# A minibinder against the helical face of an archaeal DUF7479 protein

A tyrosine stood at one end of the binding site on this target, a DUF7479 domain-containing protein from Archaea. From there a helical stretch ran through a row of alanines to a pair of lysines, with an arginine-bearing strand alongside.

Target sequence: MDAKFSDSVKELIGSRGLKLDDVIDVINTAESSKRKINDGSKNLAKKRIGEATIYAVYDNDGNVETAYSHRMVLGDLQKTTDEPDPTNWVCVSCNEKAVVGTVLMTYMGITRSGPAVVCEKCGDAWVEEYLAINTIAAAEGLFEKKKA

Starting binder, 77 residues: QSLAFRKAVAFLRRIQRETGLPIDPEFTVAKLEEMDADDQKEFARTFFERNKENGYLSEEVEVTEEQLETFVRLVNQ

The two are predicted to dock like this:
Amino acid sequence: MDAKFSDSVKELIGSRGLKLDDVIDVINTAESSKRKINDGSKNLAKKRIGEATIYAVYDNDGNVETAYSHRMVLGDLQKTTDEPDPTNWVCVSCNEKAVVGTVLMTYMGITRSGPAVVCEKCGDAWVEEYLAINTIAAAEGLFEKKKA
Amino acid sequence: QSLAFRKAVAFLRRIQRETGLPIDPEFTVAKLEEMDADDQKEFARTFFERNKENGYLSEEVEVTEEQLETFVRLVNQ
Repeated sequence: MDAKFSDSVKELIGSRGLKLDDVIDVINTAESSKRKINDGSKNLAKKRIGEATIYAVYDNDGNVETAYSHRMVLGDLQKTTDEPDPTNWVCVSCNEKAVVGTVLMTYMGITRSGPAVVCEKCGDAWVEEYLAINTIAAAEGLFEKKKA
Repeated sequence: QSLAFRKAVAFLRRIQRETGLPIDPEFTVAKLEEMDADDQKEFARTFFERNKENGYLSEEVEVTEEQLETFVRLVNQ
């Protein structure tokens, strides 16, 4: 799949400190491994590159909609005791509806739980853009200040 | 769930309603309850500032020092 970027998407990705080559790497890795989620019209893929987990959202033709990242390392799914809420996402490798779940997130030696889109079959998890750039980013900033 | 928890959730639901943000009020408050008061205030300030920077909150939505302090008090009742 050839990733395609509009000028506005290139500007957005650059403003987030991300390299286009890394976003292309995320997409190519996900297309070969099938480790991605899909809602029928778009894909959400992730890859740990350096100190960041980088996400790409792209349609089935390779047009990139957005990319973002977080520094927290995603860990184990937390076991739920309730029926988890469904999402519109399907885990492509498992062909299973992904659900709202909770995963451990670690940054600078501090571990907290947080919500994610999870596949209960393989245990993989994805963080959506809003949570990554607002909520997780605020927590990361706080942890950085405490470490300093 | 405590009265303080429900009040904090109601505050975030009001913000969610006014802004249309995909906030998870119950999850956000639960995380805040794991923090001390200074951390809660700093997290809340940064969270709302990032929402403005990222285009999720309009500049017309004011999150003042007094509102942050009120929110922290509600979480810690």

All structures were predicted, and calculation alone, without measurement, decided whether an edit strengthened, weakened or maintained binding. Each round edited the running best, initially the starting binder, and was compared with it. In this account, residues numbered below 60 are the binder's and those above 70 are the target's.

## The tyrosine end and the neighboring strand

Round 1 made P22Q+F47Y. The binder's loop residue P22 had rested on the target's tyrosine, Y130, while F47 in helix 3 lay against N134 and T135. The variant scored far below the running best and could not be placed reliably on the target. Losing proline may have loosened the loop, or the added hydroxyl may have lacked room.

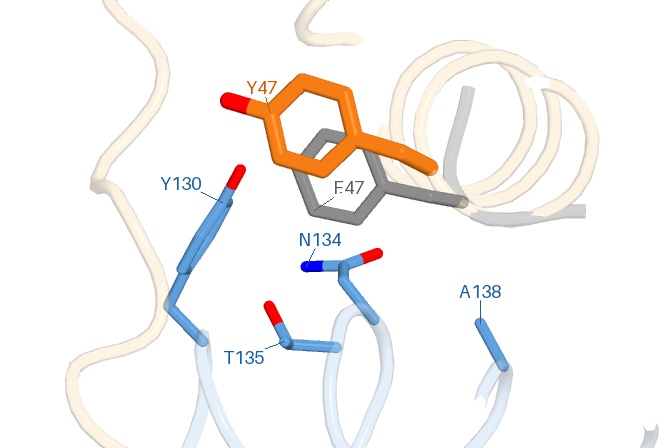
F47Y overlaid on the earlier pose near Y130, N134, T135 and A138, with the old side chain gray, the new one orange and target residues blue. These views use one predicted model apiece and draw its polar contacts as dashes; the text goes by what most predictions agree on, which may be fewer bonds.

Round 2 tried K31R in helix 2, where the lysine leaned on the target's R112 and hydrogen-bonded to the backbone of S113. It scored about level with the running best and was not kept. Arginine retained the backbone bond and added another to S113, but gave up the R112 contact, probably an even trade.

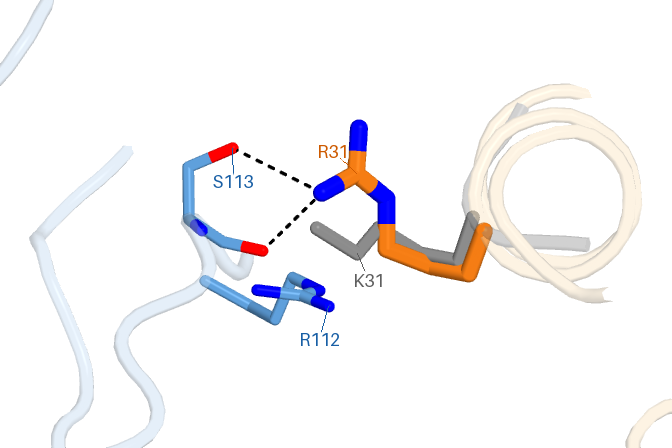
K31R beside the target's R112 and S113.

In round 3, R50F replaced a helix 3 arginine that hydrogen-bonded to the backbone of the target's I133 and lay across N134 and A137. The calculation strongly disfavored it and found no dependable binding mode. Phenylalanine offers a packing surface but cannot donate that hydrogen bond, which may have anchored the helix.

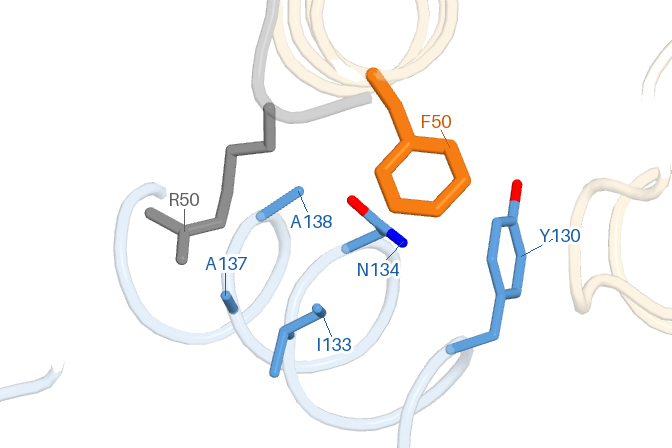
R50F on the earlier pose, with the target's Y130, I133, N134, A137 and A138.

Round 4 combined P22W+N51Y. Both original residues touched the target's Y130, and N51 also hydrogen-bonded to it and contacted N134. The pair scored far below the running best, leaving the geometry uncertain. Two large rings may have crowded Y130, although neither edit could be blamed individually.

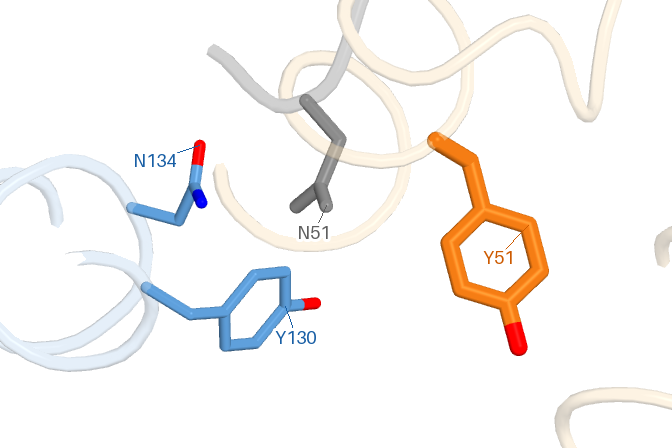
N51Y superposed on the earlier pose beside the target's Y130 and N134.

## The alanine patch

Round 5, F43G, removed the helix 3 ring that covered the target's A138 and A139. This was heavily disfavored, and no trustworthy complex emerged. Alanines make a shallow hydrophobic surface that a partner must reach toward, so glycine probably left a gap while also destabilizing the helix.

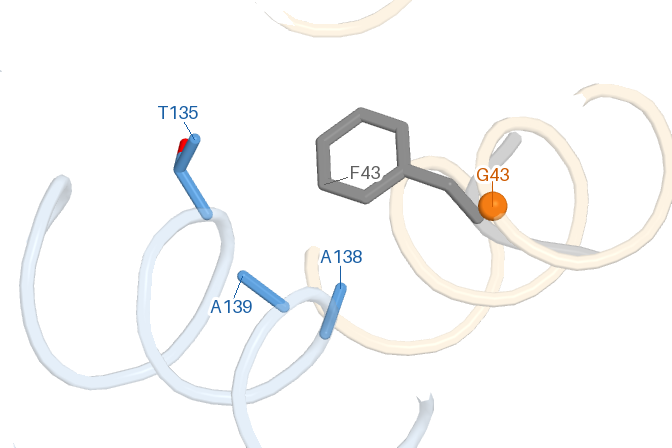
F43G on the earlier pose, facing the target's T135, A138 and A139.

Round 6 put valine in place of the same ring over the alanines, F43V. It too scored far below the running best, without a reliable placement. Hydrophobicity alone was apparently insufficient, and both results suggested a need for phenylalanine's reach and breadth.

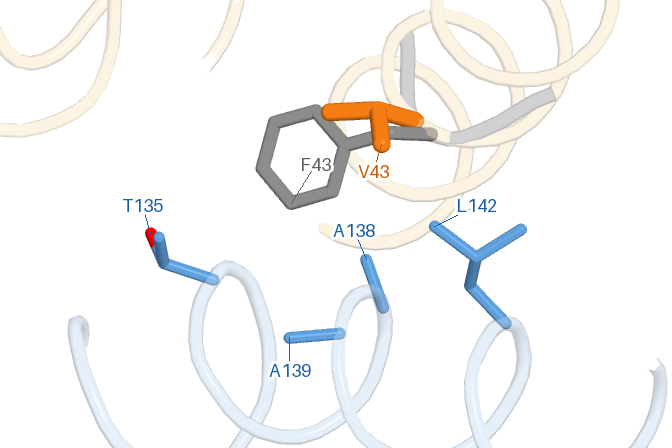
F43V on the earlier pose, facing the target's T135, A138, A139 and L142.

## The rim of the interface

Round 7 edited both ends of the site with D39K+Y56G. The binder's D39 had touched L142 and formed a salt bridge with K146, while its loop residue Y56 sat against Y130 and N134. The calculation strongly disfavored the pair and left its docking unresolved. Repulsion from K146 and loss of the aromatic contact were both plausible causes.

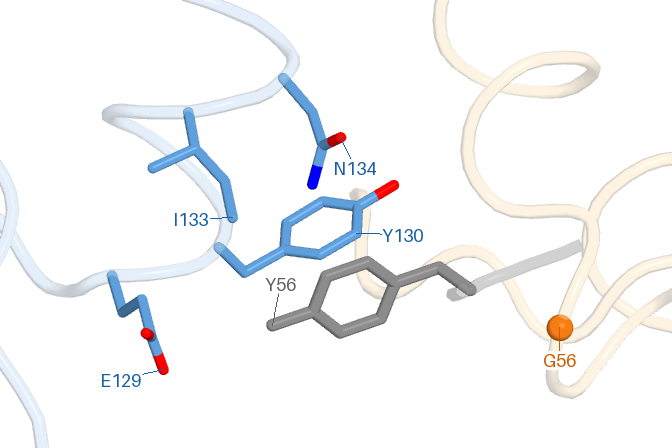
Y56G overlaid on the earlier pose near the target's E129, Y130, I133 and N134.

In round 8, N51E changed only the asparagine that bonded to the target's Y130 and nestled against N134. The result scored far below the running best, and its contacts could not be trusted. Glutamate is longer, charged and unable to donate a hydrogen bond, so it may have fitted this polar niche poorly.

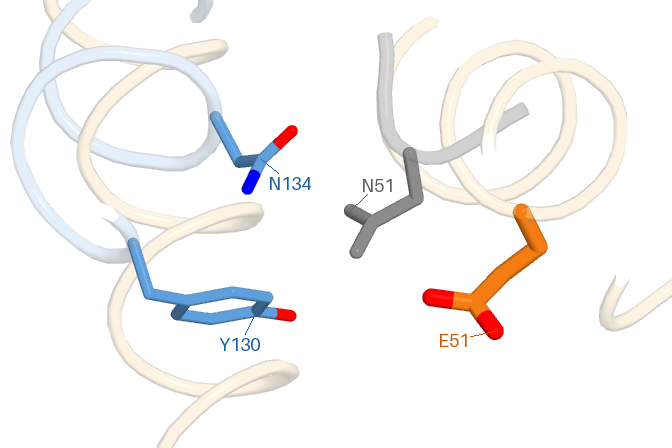
N51E on the earlier pose, next to the target's Y130 and N134.

Round 9 made L21A, shortening a binder loop leucine that only grazed the target's Y130. It was sharply disfavored, with no convincing complex. So slight a contact did not explain the result; perhaps the leucine supported the binder's own fold.

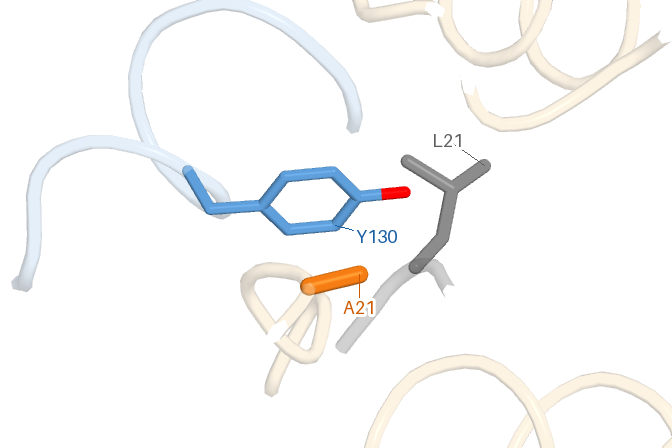
L21A superposed on the earlier pose near the target's Y130.

Round 10 introduced E34Y+T46W. In helix 2, E34 had formed a salt bridge with the target's R112, and in helix 3, T46 had rested on A138. The variant scored far below the running best and had no well-defined position. The lost charge pair, the bulk of tryptophan or both could have been responsible.

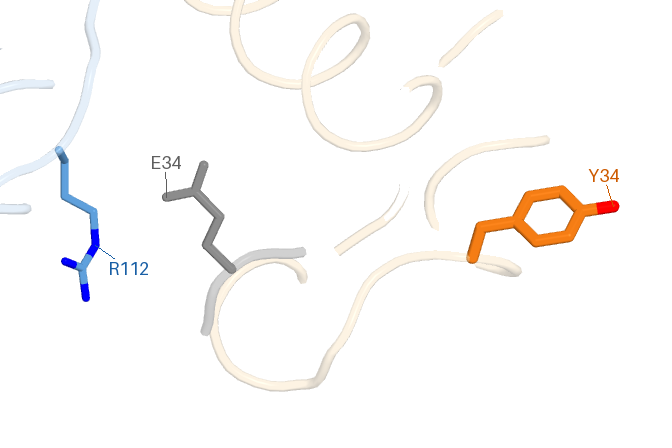
E34Y on the earlier pose, opposite the target's R112.

Round 11, D39E, lengthened the aspartate that touched the target's L142 and paired with K146. Although it preserved the charge, the calculation strongly disfavored it and gave no reliable arrangement. Side-chain length seemed to matter here, whether for the salt bridge or for the binder's local structure.

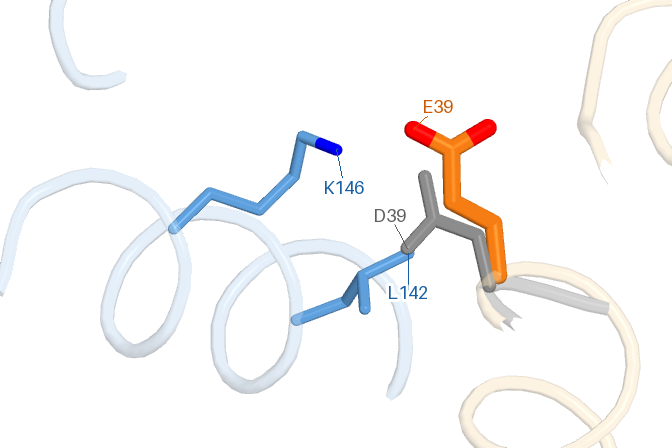
D39E overlaid on the earlier pose beside the target's L142 and K146.

## Along the binder's third helix

Round 12 made T46M at the threonine that sat on the target's A138. It scored above the starting binder and became the running best. Methionine kept that contact and extended to G141, L142 and K145. Its flexible, nonpolar chain probably followed the shallow surface well, and it also suits a helix better than threonine does.

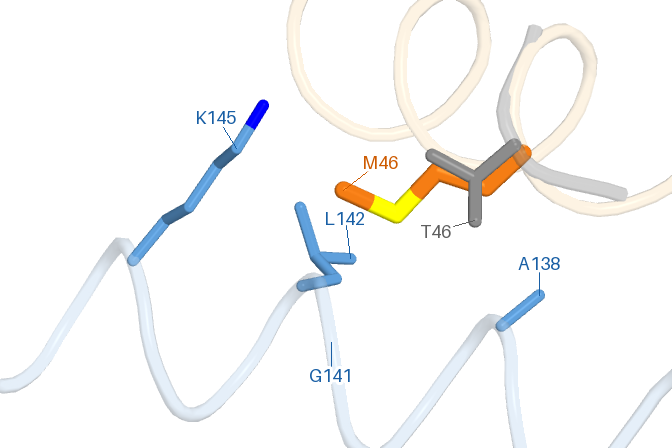
T46M with the target's A138, G141, L142 and K145.

Round 13 added E42Q+Y56K to the M46 design, in which E42 touched the target's L142 and paired with K145, and Y56 lay on Y130. The combination was heavily disfavored, and its orientation was uncertain. It removed a charge at one end and a ring at the other, and either loss might have mattered.

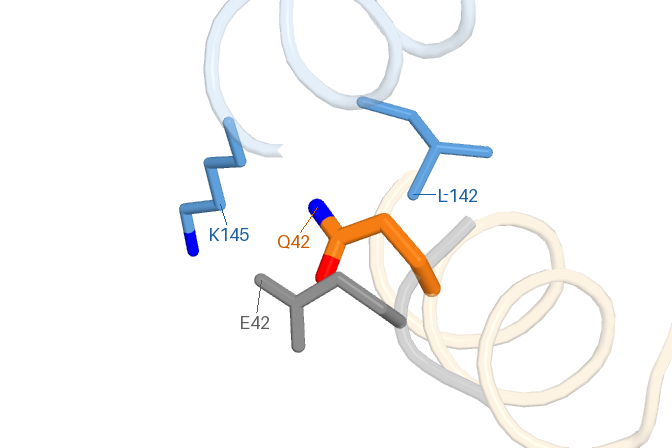
E42Q on the earlier pose, near the target's L142 and K145.

Round 14 tried D39W+N54T. The binder's D39 still met L142 and K146, while N54 hydrogen-bonded to N134 and the backbone of I133. This scored far below the running best, with no dependable model of the contacts. Tryptophan could not maintain the salt bridge to K146, and threonine may have been too short for asparagine's bonds, but the effects were not separated.

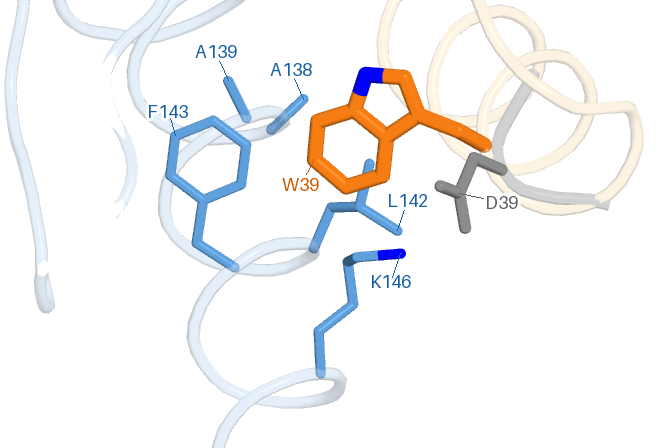
D39W on the earlier pose, among the target's A138, A139, L142, F143 and K146.

In round 15, E42F+N51Y replaced the glutamate beside the target's L142 and K145 and the asparagine bonded to Y130 and N134. The calculation strongly disfavored the variant and could not seat it with confidence. Every replacement of N51 had been larger, making crowding a consistent explanation, though the lost K145 salt bridge might have contributed.

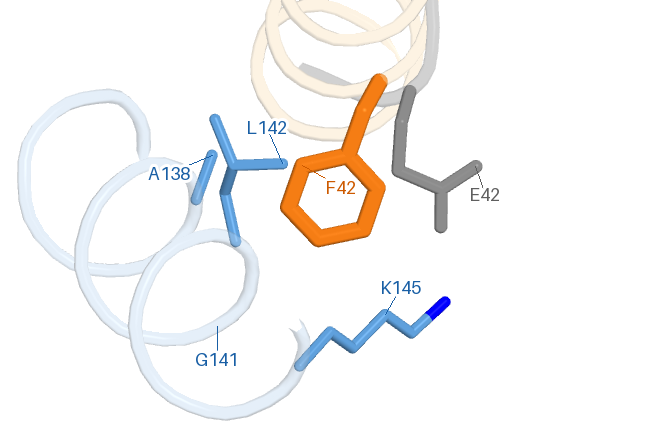
E42F overlaid on the earlier pose by the target's A138, G141, L142 and K145.

Round 16 changed two neighbors, M46Q+F47I. Methionine had spanned the target's A138, G141, L142 and K145, and phenylalanine had touched Y130, N134 and T135. The pair was favored over the running best, and both edits were carried forward.

Locally the interface shrank: Q46 only brushed A138, and I47 rested on T135. The binder's E42 also lost L142 and its salt bridge to K145, and N51 lost its hydrogen bond to Y130. Elsewhere, however, D24 gained the target's P115, and F27 reached M105 and I136. A smaller residue at 47 may have let the binder settle toward the strands, but neither edit was tested alone.

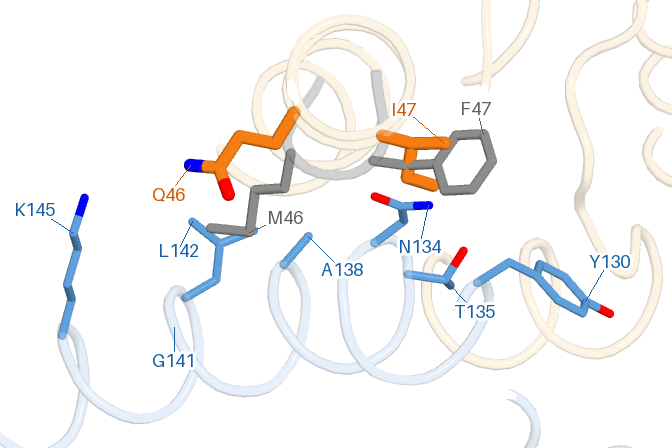
M46Q+F47I with the target's Y130, N134, T135, A138, G141, L142 and K145.

Round 17 made R50L on this new background, where the arginine bonded to the backbone of the target's I133 and covered N134, A137 and A138. It scored far below the running best, without a credible placement. As with phenylalanine, a nonpolar side chain apparently could not replace arginine's long reach and polar tip.

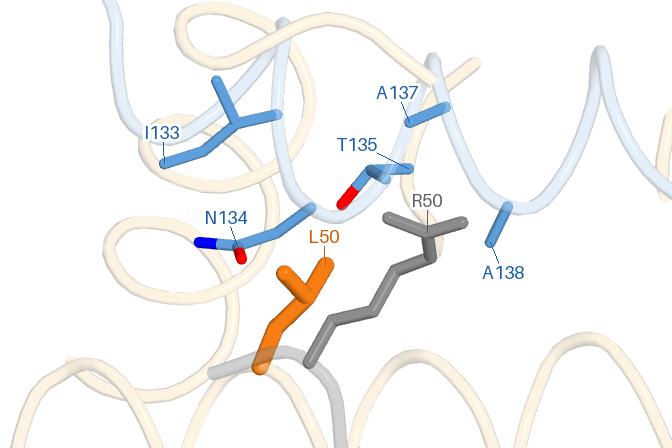
R50L on the earlier pose, with the target's I133, N134, T135, A137 and A138.

Round 18, Q46F, replaced the glutamine that skimmed the target's A138. The calculation disfavored it by a wide margin, and the resulting pose was unreliable. Together with the variant carrying tryptophan here, this suggested that the position accommodated flexible chains more readily than rigid rings.

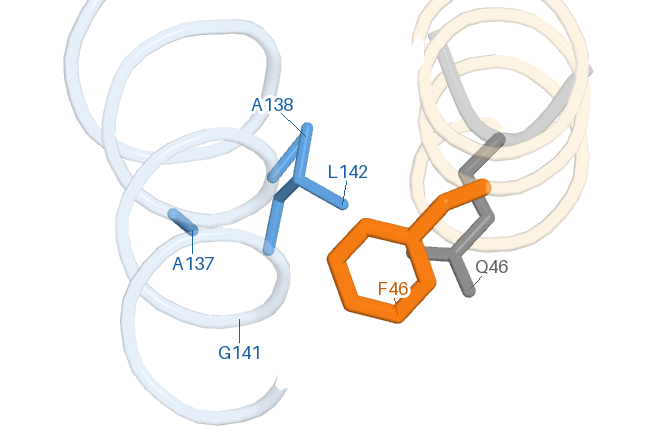
Q46F near the target's A137, A138, G141 and L142.

## The face of the binder's second helix

Round 19 made K31L, at a lysine that by then lay against the target's loop residue M72. The variant scored far above the running best and replaced it. Leucine packed against A139 and F143, and the binder's E33 gained a salt bridge with R112. Since arginine had made little difference on the starting background, the likely benefit was exchanging a long cation for a compact hydrophobe beside a nonpolar patch, perhaps also easing repulsion near R112.

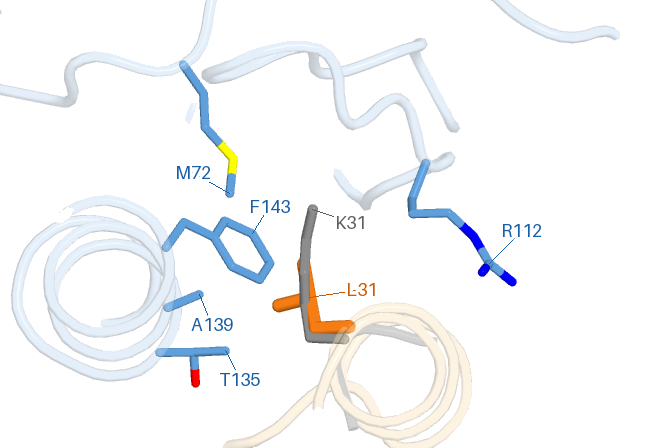
K31L with the target's M72, R112, T135, A139 and F143.

## The interface as a whole

The best design overall carried K31L+T46Q+F47I. It scored far above the start in predicted binding, and its interface was modelled with confidence.

Final sequence: QSLAFRKAVAFLRRIQRETGLPIDPEFTVALLEEMDADDQKEFARQIFERNKENGYLSEEVEVTEEQLETFVRLVNQ

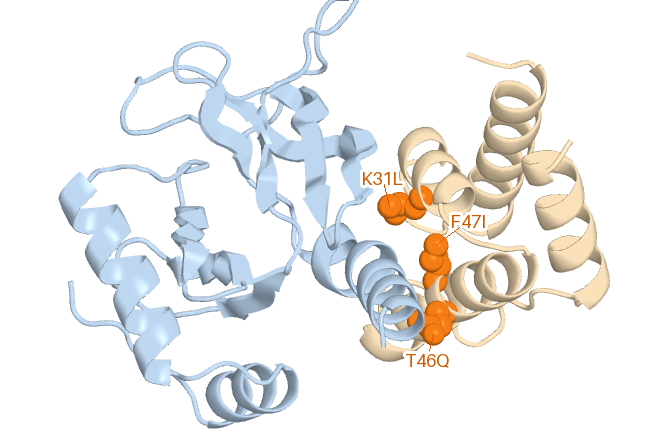
The final complex, with the target pale blue, the binder pale orange and side chains that differ from the start as orange spheres.

The predictions favored a hydrophobic center, with the binder's F43 spread over the target's alanine patch and L31 against A139 and F143. The binder's F27 and M35, never edited, extended that packing in the model. Isoleucine at 47 was favored together with glutamine at 46, where flexible side chains fared better than aromatic ones.

Around this center, the predictions favored closely fitted polar residues on the binder: arginine at 50 for the I133 backbone, asparagine at 51 beside N134, and the short aspartate at 39 opposite K146. They also favored keeping L21. The case for P22, E34, E42, N54 and Y56 was less direct, since these changed only in paired edits. By these calculations, the things to avoid were shrinking F43 or L21, making position 50 nonpolar, enlarging D39 or N51, and placing a ring at 46.